The target is a beta-lactamase-inhibitor-like, PepSY-like domain-containing protein from Allomuricauda, possibly just one domain of it. Its binding site combines strands and loops, with exposed backbone, hydrophobic side chains and a cluster of positive charges.

Target sequence: MSIMKNLIIVLLLIGSSAQAYAQDVFFKAKLDAEEVPAAIVEAVEKDFPGFSVTEYAAIPLEVVDEEVFVDTTKKPGSEYDTYQLVLTQGNDRYLDATYKVDGELLSTVEHLKNVTPPARVRNSVAEMYPGWTIEKDAFKMVHYEGKKAKERYKLVLGKDDKKMKVFTDENGKILKVS

Starting minibinder, 73 residues: GAYVKLLEATKDGDRKVVTLLYEDDDTGEYVVATATKEGGRTWLRIKASSFDVDMLAIIQEVADRALAELEQQ

Predicted starting complex, target first:
Amino acid sequence: MSIMKNLIIVLLLIGSSAQAYAQDVFFKAKLDAEEVPAAIVEAVEKDFPGFSVTEYAAIPLEVVDEEVFVDTTKKPGSEYDTYQLVLTQGNDRYLDATYKVDGELLSTVEHLKNVTPPARVRNSVAEMYPGWTIEKDAFKMVHYEGKKAKERYKLVLGKDDKKMKVFTDENGKILKVS
Amino acid sequence: GAYVKLLEATKDGDRKVVTLLYEDDDTGEYVVATATKEGGRTWLRIKASSFDVDMLAIIQEVADRALAELEQQ
């Protein structure tokens, strides 16, 4: 929850930057806990012990080959085959799990903040940017069933009053600096 | 931060397609998405390895505006 500070900026065309919170997400049907299939309730307790489920939703998702299709034409009473559960553990760990109606876990998106990055990440950054201090860190993982998990670290570095963002993979490879 | 750019918009009869570029502020990656509107239905498409419901919600809002603009032409 605290890591999901949603700022939504929707811009159309040329040179615009947007960061938007999707309060009017039409394809996602928010649910009460009682509306979630029992197989999913059982699966989430097994898959993510120690998490609290804070949000439930139905999603009109279809997978073809290596692509995900989402029908964003929302209609009241539409039937959905997939469900999103938002889970938290403490203030620093947020997890978005997507399930099929039968309890099969399709994808996990995990966010962690204020973690100690692995030594490979810390050492790579210290070697590349001597004199800079890691002031903030965040981890994001995206894992879709049958694919290799994608793990990324976002590090905010400071030196005097200057800041920069460094993005790495799980091995400390520098992917982007901004 | 994160932003969504319209890369391409095409209209062929009832079929409208927009191609969008999303910069993921959590990973620093760029994700390409398409939104297709045809026959009263709208679908978003991304690679499964980039699937993120929150990202799709942001893309959807930009896509809906781009599709509506294309409809008016």

All structures and binding effects here are model predictions, and experiments might tell a different story. Each mutant is built from and compared with the parent sequence, meaning the best design so far. Edited residues always belong to the binder.

Problem: Binder Arg41 forms a salt bridge with target Asp71. What does Arg41→Lys do?

Solution: The modelled interface deteriorates sharply, leaving no reliable placement for the binder. Lysine keeps the charge, so arginine's reach or hydrogen-bonding geometry may matter.

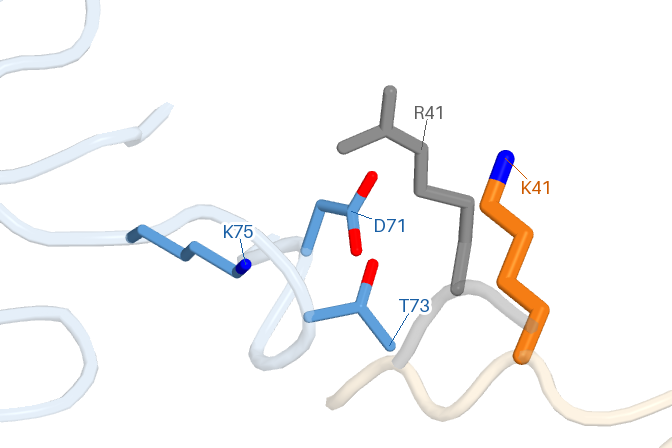
Arg41→Lys near target Asp71, Thr73 and Lys75, with the old side chain gray, the new one orange and target residues blue. The close-ups each come from a single predicted structure, whose polar contacts are dashed; the discussion ignores those that don't recur across predictions.

Problem: What about Thr27→Glu + Phe51→Ile + Val53→Ile? Thr27 rests against target Lys140 and Arg152, Phe51 against target Leu61, Val68 and Thr98, and Val53 against target Phe27, Ile59 and Gln84.

Solution: The modelled interface deteriorates badly, and its geometry becomes uncertain. Losing the broad aromatic ring is one possible cause, but the edits cannot be separated.

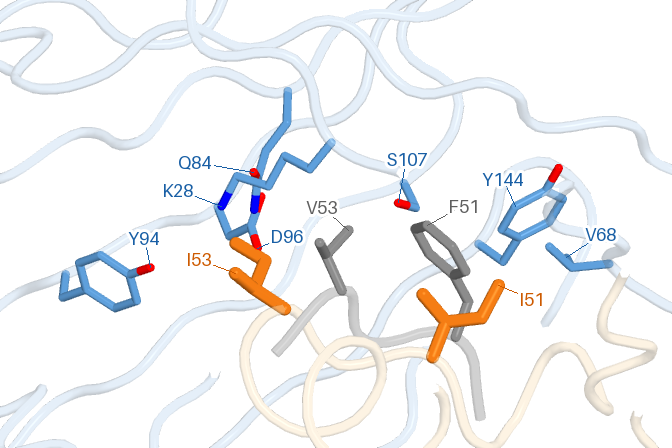
Phe51→Ile and Val53→Ile laid onto the parent's pose, near target Val68, Gln84 and Asp96.

Problem: Binder Arg45 lies on target Phe69 and pairs with target Glu67, Phe51 covers the target's Leu61 patch, and Leu56 meets target Phe27. How does Arg45→Ile + Phe51→His + Leu56→Phe fare?

Solution: No dependable complex emerges, and the modelled interface deteriorates greatly. Removing a salt bridge while reshaping hydrophobic contacts may be too disruptive.

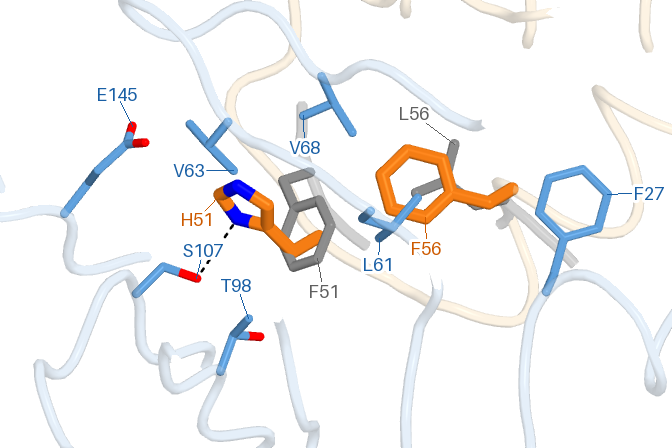
Phe51→His and Leu56→Phe near target Phe27, Leu61 and Val68.

Problem: What if Leu56→His alone changes the helix residue touching target Phe27?

Solution: The modelled interface deteriorates severely, with no clear docking position. Histidine is more polar than leucine and probably a poorer partner for this greasy ring.

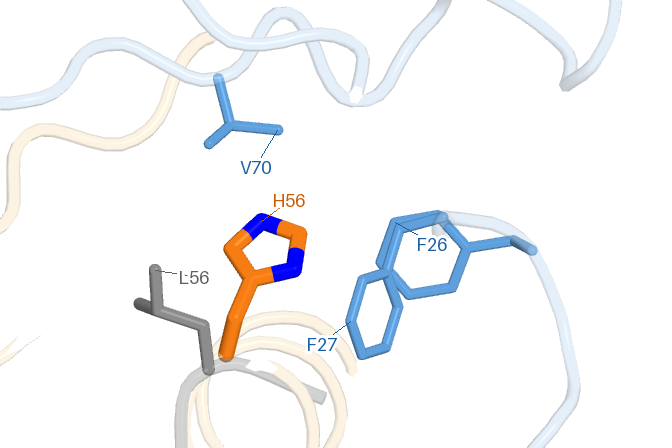
Leu56→His near target Phe26, Phe27 and Val70.

Problem: Binder Phe51 reaches from a loop to target Leu61, Val68 and Thr98. What follows from Phe51→Asn?

Solution: A large deterioration of the modelled interface leaves the new contacts uncertain. A small polar amide probably cannot cover this hydrophobic patch.

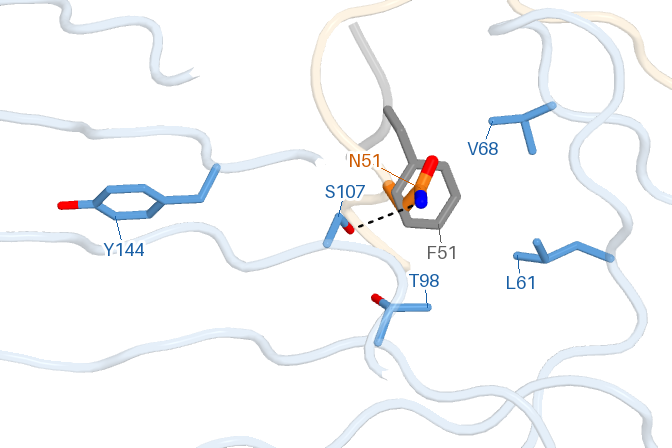
Phe51→Asn near target Leu61, Val68 and Thr98.

Problem: Ile58, in the binder's helix, has no persistent target contact. What does Ile58→Phe bring?

Solution: The modelled interface deteriorates sharply and loses its defined arrangement. Contacts do not explain this, though the larger ring might crowd the binder's own fold.

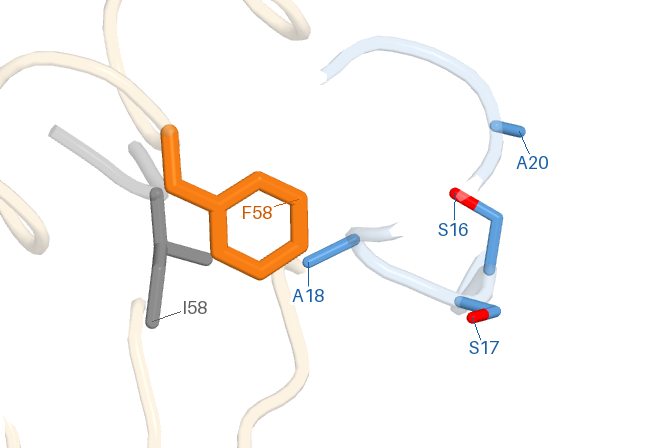
Ile58→Phe near target Ser16, Ser17 and Ala18.

Problem: How about Ala2→Val + Glu29→Tyr + Arg41→Trp + Ile46→Gln? Ala2 has no regular target partner, Glu29 forms salt bridges with target Lys150 and Arg152, Arg41 pairs with target Asp71, and Ile46 bonds backbone to backbone with target Val68.

Solution: The modelled interface deteriorates heavily, without a trustworthy pose. Lost charge pairs are plausible causes, although no edit is isolated.

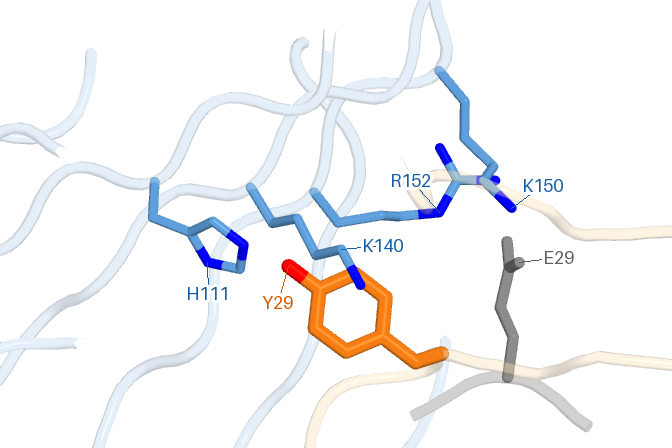
Glu29→Tyr laid onto the parent's pose, near target Lys140, Lys150 and Arg152.

Problem: What does Glu29→Leu do by itself, at the position facing target Lys150 and Arg152?

Solution: It makes the modelled interface deteriorate steeply, and the binder cannot be placed reliably. Leucine cannot form salt bridges, which suggests that this positive patch needs an acidic partner.

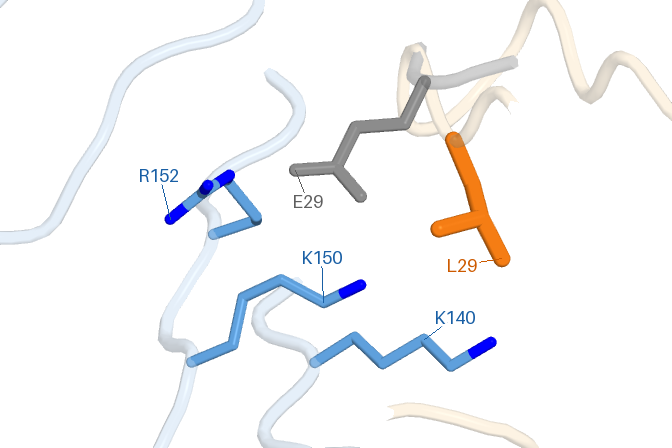
Glu29→Leu laid onto the parent's pose, near target Lys150 and Arg152.

Problem: What comes of Tyr3→Phe + Glu29→Ala + Ile46→Val + Val53→Met? Tyr3 has no lasting target contact, while the others meet, respectively, the target's positive patch, its Val68 backbone, and its Phe27, Ile59 and Gln84.

Solution: The modelled interface deteriorates greatly, with no settled pose. Losing the Glu29 charge could suffice, judging by the previous mutant, but the other edits may contribute.

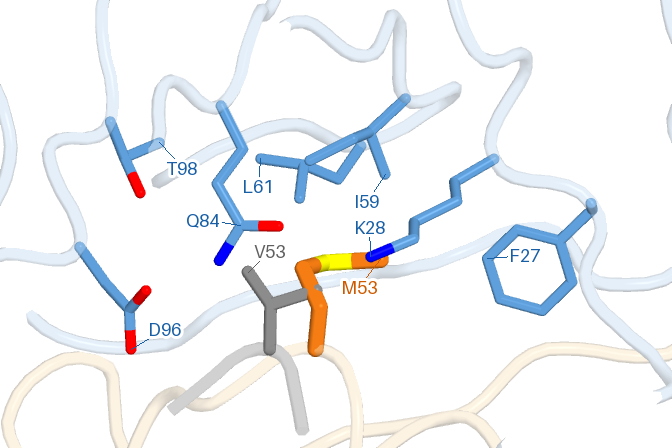
Val53→Met near target Phe27, Ile59 and Gln84.

Problem: Binder Tyr30 only grazes target Lys176. What happens when Tyr30→Phe removes its hydroxyl?

Solution: The modelled interface deteriorates drastically, and placement becomes unreliable. So faint a contact does not explain so large an effect.

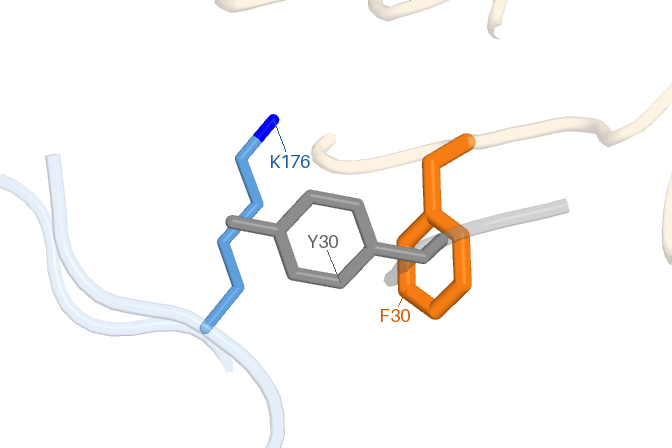
Tyr30→Phe near target Lys176.

Problem: Ile46, on the binder's fourth strand, shares a backbone hydrogen bond with target Val68. How does Ile46→Thr fare?

Solution: The modelled interface improves, and this mutant becomes the parent sequence. The backbone bond stays. Binder Tyr30 gains a hydrogen bond to target Lys176 and binder Ala48 settles against target Glu66, while binder Thr42 loses a bond to target Thr73. Threonine keeps a strand-friendly branched shape, and its polarity may suit this spot, though the gains are indirect.

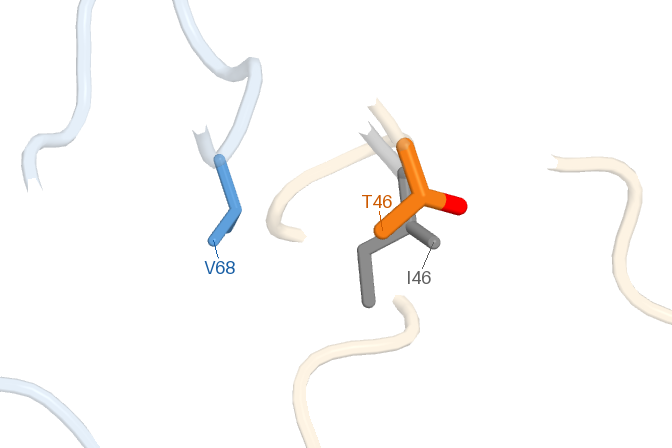
Ile46→Thr beside target Val68.

Problem: Binder Ala57 sits in the helix against target Val25. What is the effect of Ala57→Pro?

Solution: The modelled interface improves, so the edit is carried forward. Pro57 still meets Val25, but the binder shifts. Its Gly28, Thr42 and Ser49 gain backbone hydrogen bonds to target Lys176, Thr73 and Lys150, respectively. Binder Glu29 lets go of target Arg152, and binder Phe51 of target Thr98 and Ser107. Proline restricts the backbone and may reshape the helix enough to reseat the binder.

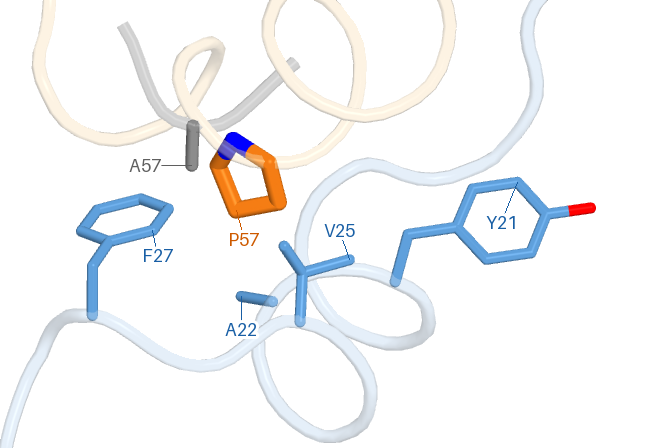
Ala57→Pro near target Val25 and Phe27.

Problem: What does Glu8→Val + Glu29→Gln + Asp54→His do? Glu8 has no stable target contact, Glu29 pairs with target Lys150, and Asp54 hydrogen-bonds to target Tyr94 beside the like-charged target Asp96.

Solution: The modelled interface deteriorates sharply, with no credible pose. Any relief of repulsion may be outweighed by losing the salt bridge or disturbing the hydrogen bond.

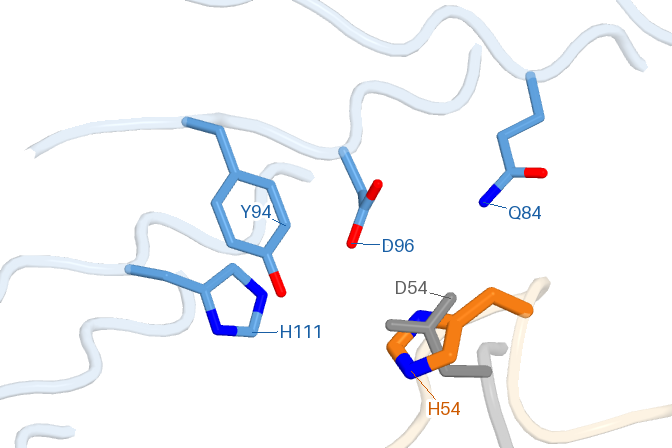
Asp54→His near target Tyr94, Asp96 and His111.

Problem: Val4, on the binder's first strand, makes no sustained target contact. Does Val4→Leu matter?

Solution: Yes, the modelled interface deteriorates greatly. Leu4 has no target partner either, yet binder Asp25 loses its salt bridge to target Lys165, binder Thr42 its backbone pairing with target Thr73, and binder Phe51 its contact with target Val70. Binder Leu44 gains packing against target Thr72. Altered packing within the binder may be spreading to the interface.

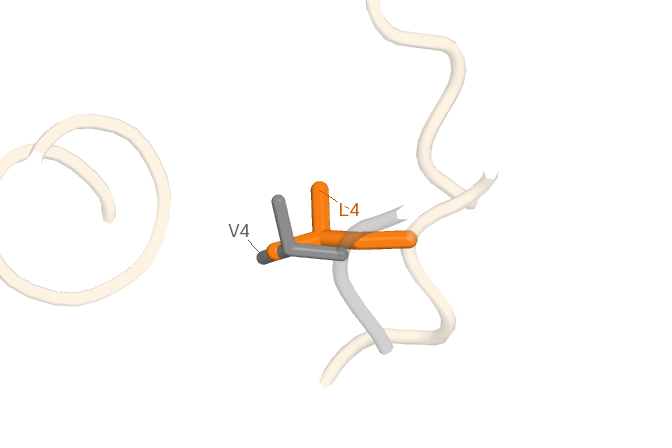
Val4→Leu, with no target residue close enough to draw.

Problem: How does Tyr3→Lys + Ser49→Asp + Val53→Pro fare? Tyr3 lacks a regular target partner, Ser49 makes a backbone hydrogen bond to target Lys150, and Val53 now rests on target Gln84 and Asp96.

Solution: The modelled interface improves, and all three edits join the parent sequence. Asp49 keeps the backbone bond, adds a salt bridge to Lys150 and lies against it and target Tyr144. Pro53 meets target Asp96 and Val109, Lys3 finds no partner, and binder Glu29 regains target Arg152. Extra negative charge and a proline near the helix start could both help, but neither is tested alone.

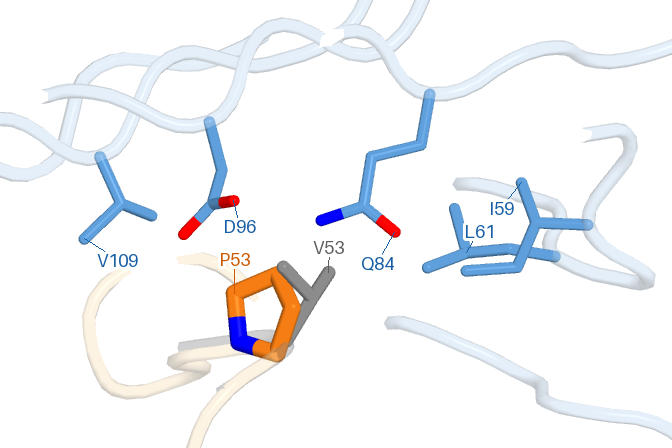
Val53→Pro near target Gln84, Asp96 and Val109.

Problem: Gly40, in a binder loop, just brushes target Thr73. What about Gly40→Asp?

Solution: The modelled interface deteriorates. Asp40 makes the same marginal contact, while binder Pro53 loses target Val109. The loop may depend on glycine's flexibility.

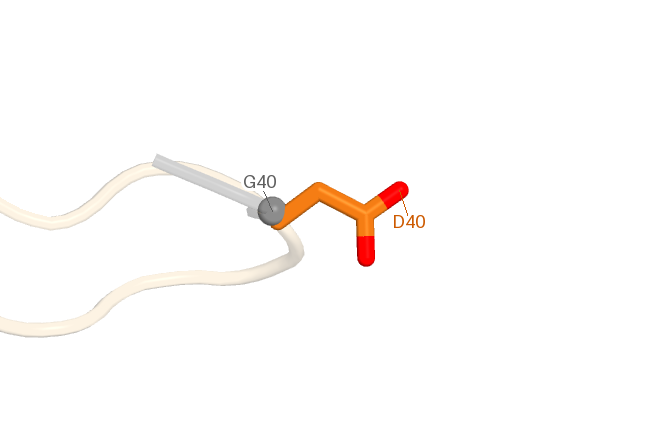
Gly40→Asp, with no target residue near enough to show.

Problem: What results from Tyr30→Ile + Lys47→Pro + Ile58→Pro + Gln60→Ser? Tyr30 skims target Lys176, Lys47 target Glu66 and Glu67, and Gln60 target Thr72, while Ile58 has no consistent target contact.

Solution: The modelled interface improves, and these edits are kept. The binder shifts, bringing its Ser60 against target Phe27, its Trp43 against target Phe69 and its Pro57 back against target Val25. Ile30, Pro47 and Pro58 make little or no contact. Binder Asp49 loses its backbone bond to target Lys150, and binder Phe51 and Pro53 lose target Val70 and Val109, respectively. A reshaped backbone may favor the new packing, though no single edit can take credit.

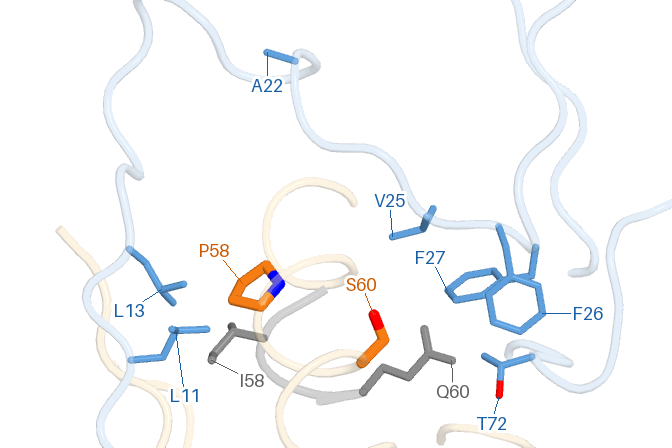
Gln60→Ser and Ile58→Pro near target Val25, Phe27 and Thr72.

This mutant is the best design overall, with a confidently modelled interface that improves greatly on the start. It carries Tyr3→Lys + Tyr30→Ile + Ile46→Thr + Lys47→Pro + Ser49→Asp + Val53→Pro + Ala57→Pro + Ile58→Pro + Gln60→Ser.

Final sequence: GAKVKLLEATKDGDRKVVTLLYEDDDTGEIVVATATKEGGRTWLRTPADSFDPDMLPPISEVADRALAELEQQ

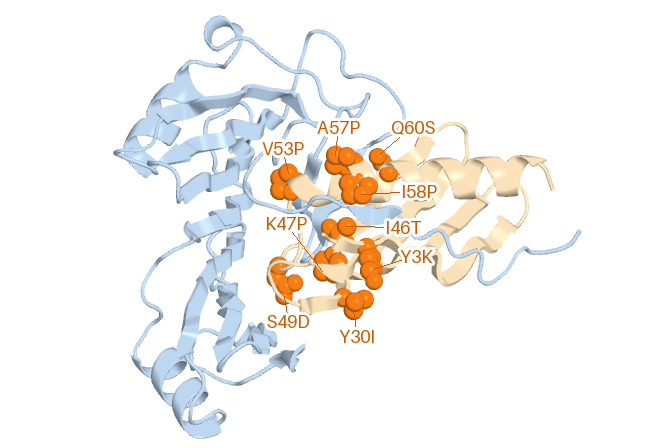
The whole final complex, with the target pale blue, the binder pale orange and side chains that differ from the start as orange spheres.

The predictions favor a binder whose residues 42, 44, 46 and 48 pair backbone to backbone along target Glu66 to Thr73, with threonine at 46. Alongside, binder Trp43 and Arg45 cover target Phe69, and Arg45 pairs with target Glu67. They also favor acidic side chains at binder positions 23, 24, 26, 29, 49 and 52, facing target Lys140, Lys150, Arg152 and Lys176. Hydrophobic contact comes from binder Phe51 on target Leu61 and Val68, binder Leu56 on target Phe27, and binder Pro57 on target Val25.

The predictions disfavor neutralizing binder Glu29, putting polar residues at 51 or 56, and replacing Gly40 with aspartate. Even mild-looking edits such as Arg41→Lys and Tyr30→Phe, or added bulk at binder positions 4 and 58, can carry a large predicted cost.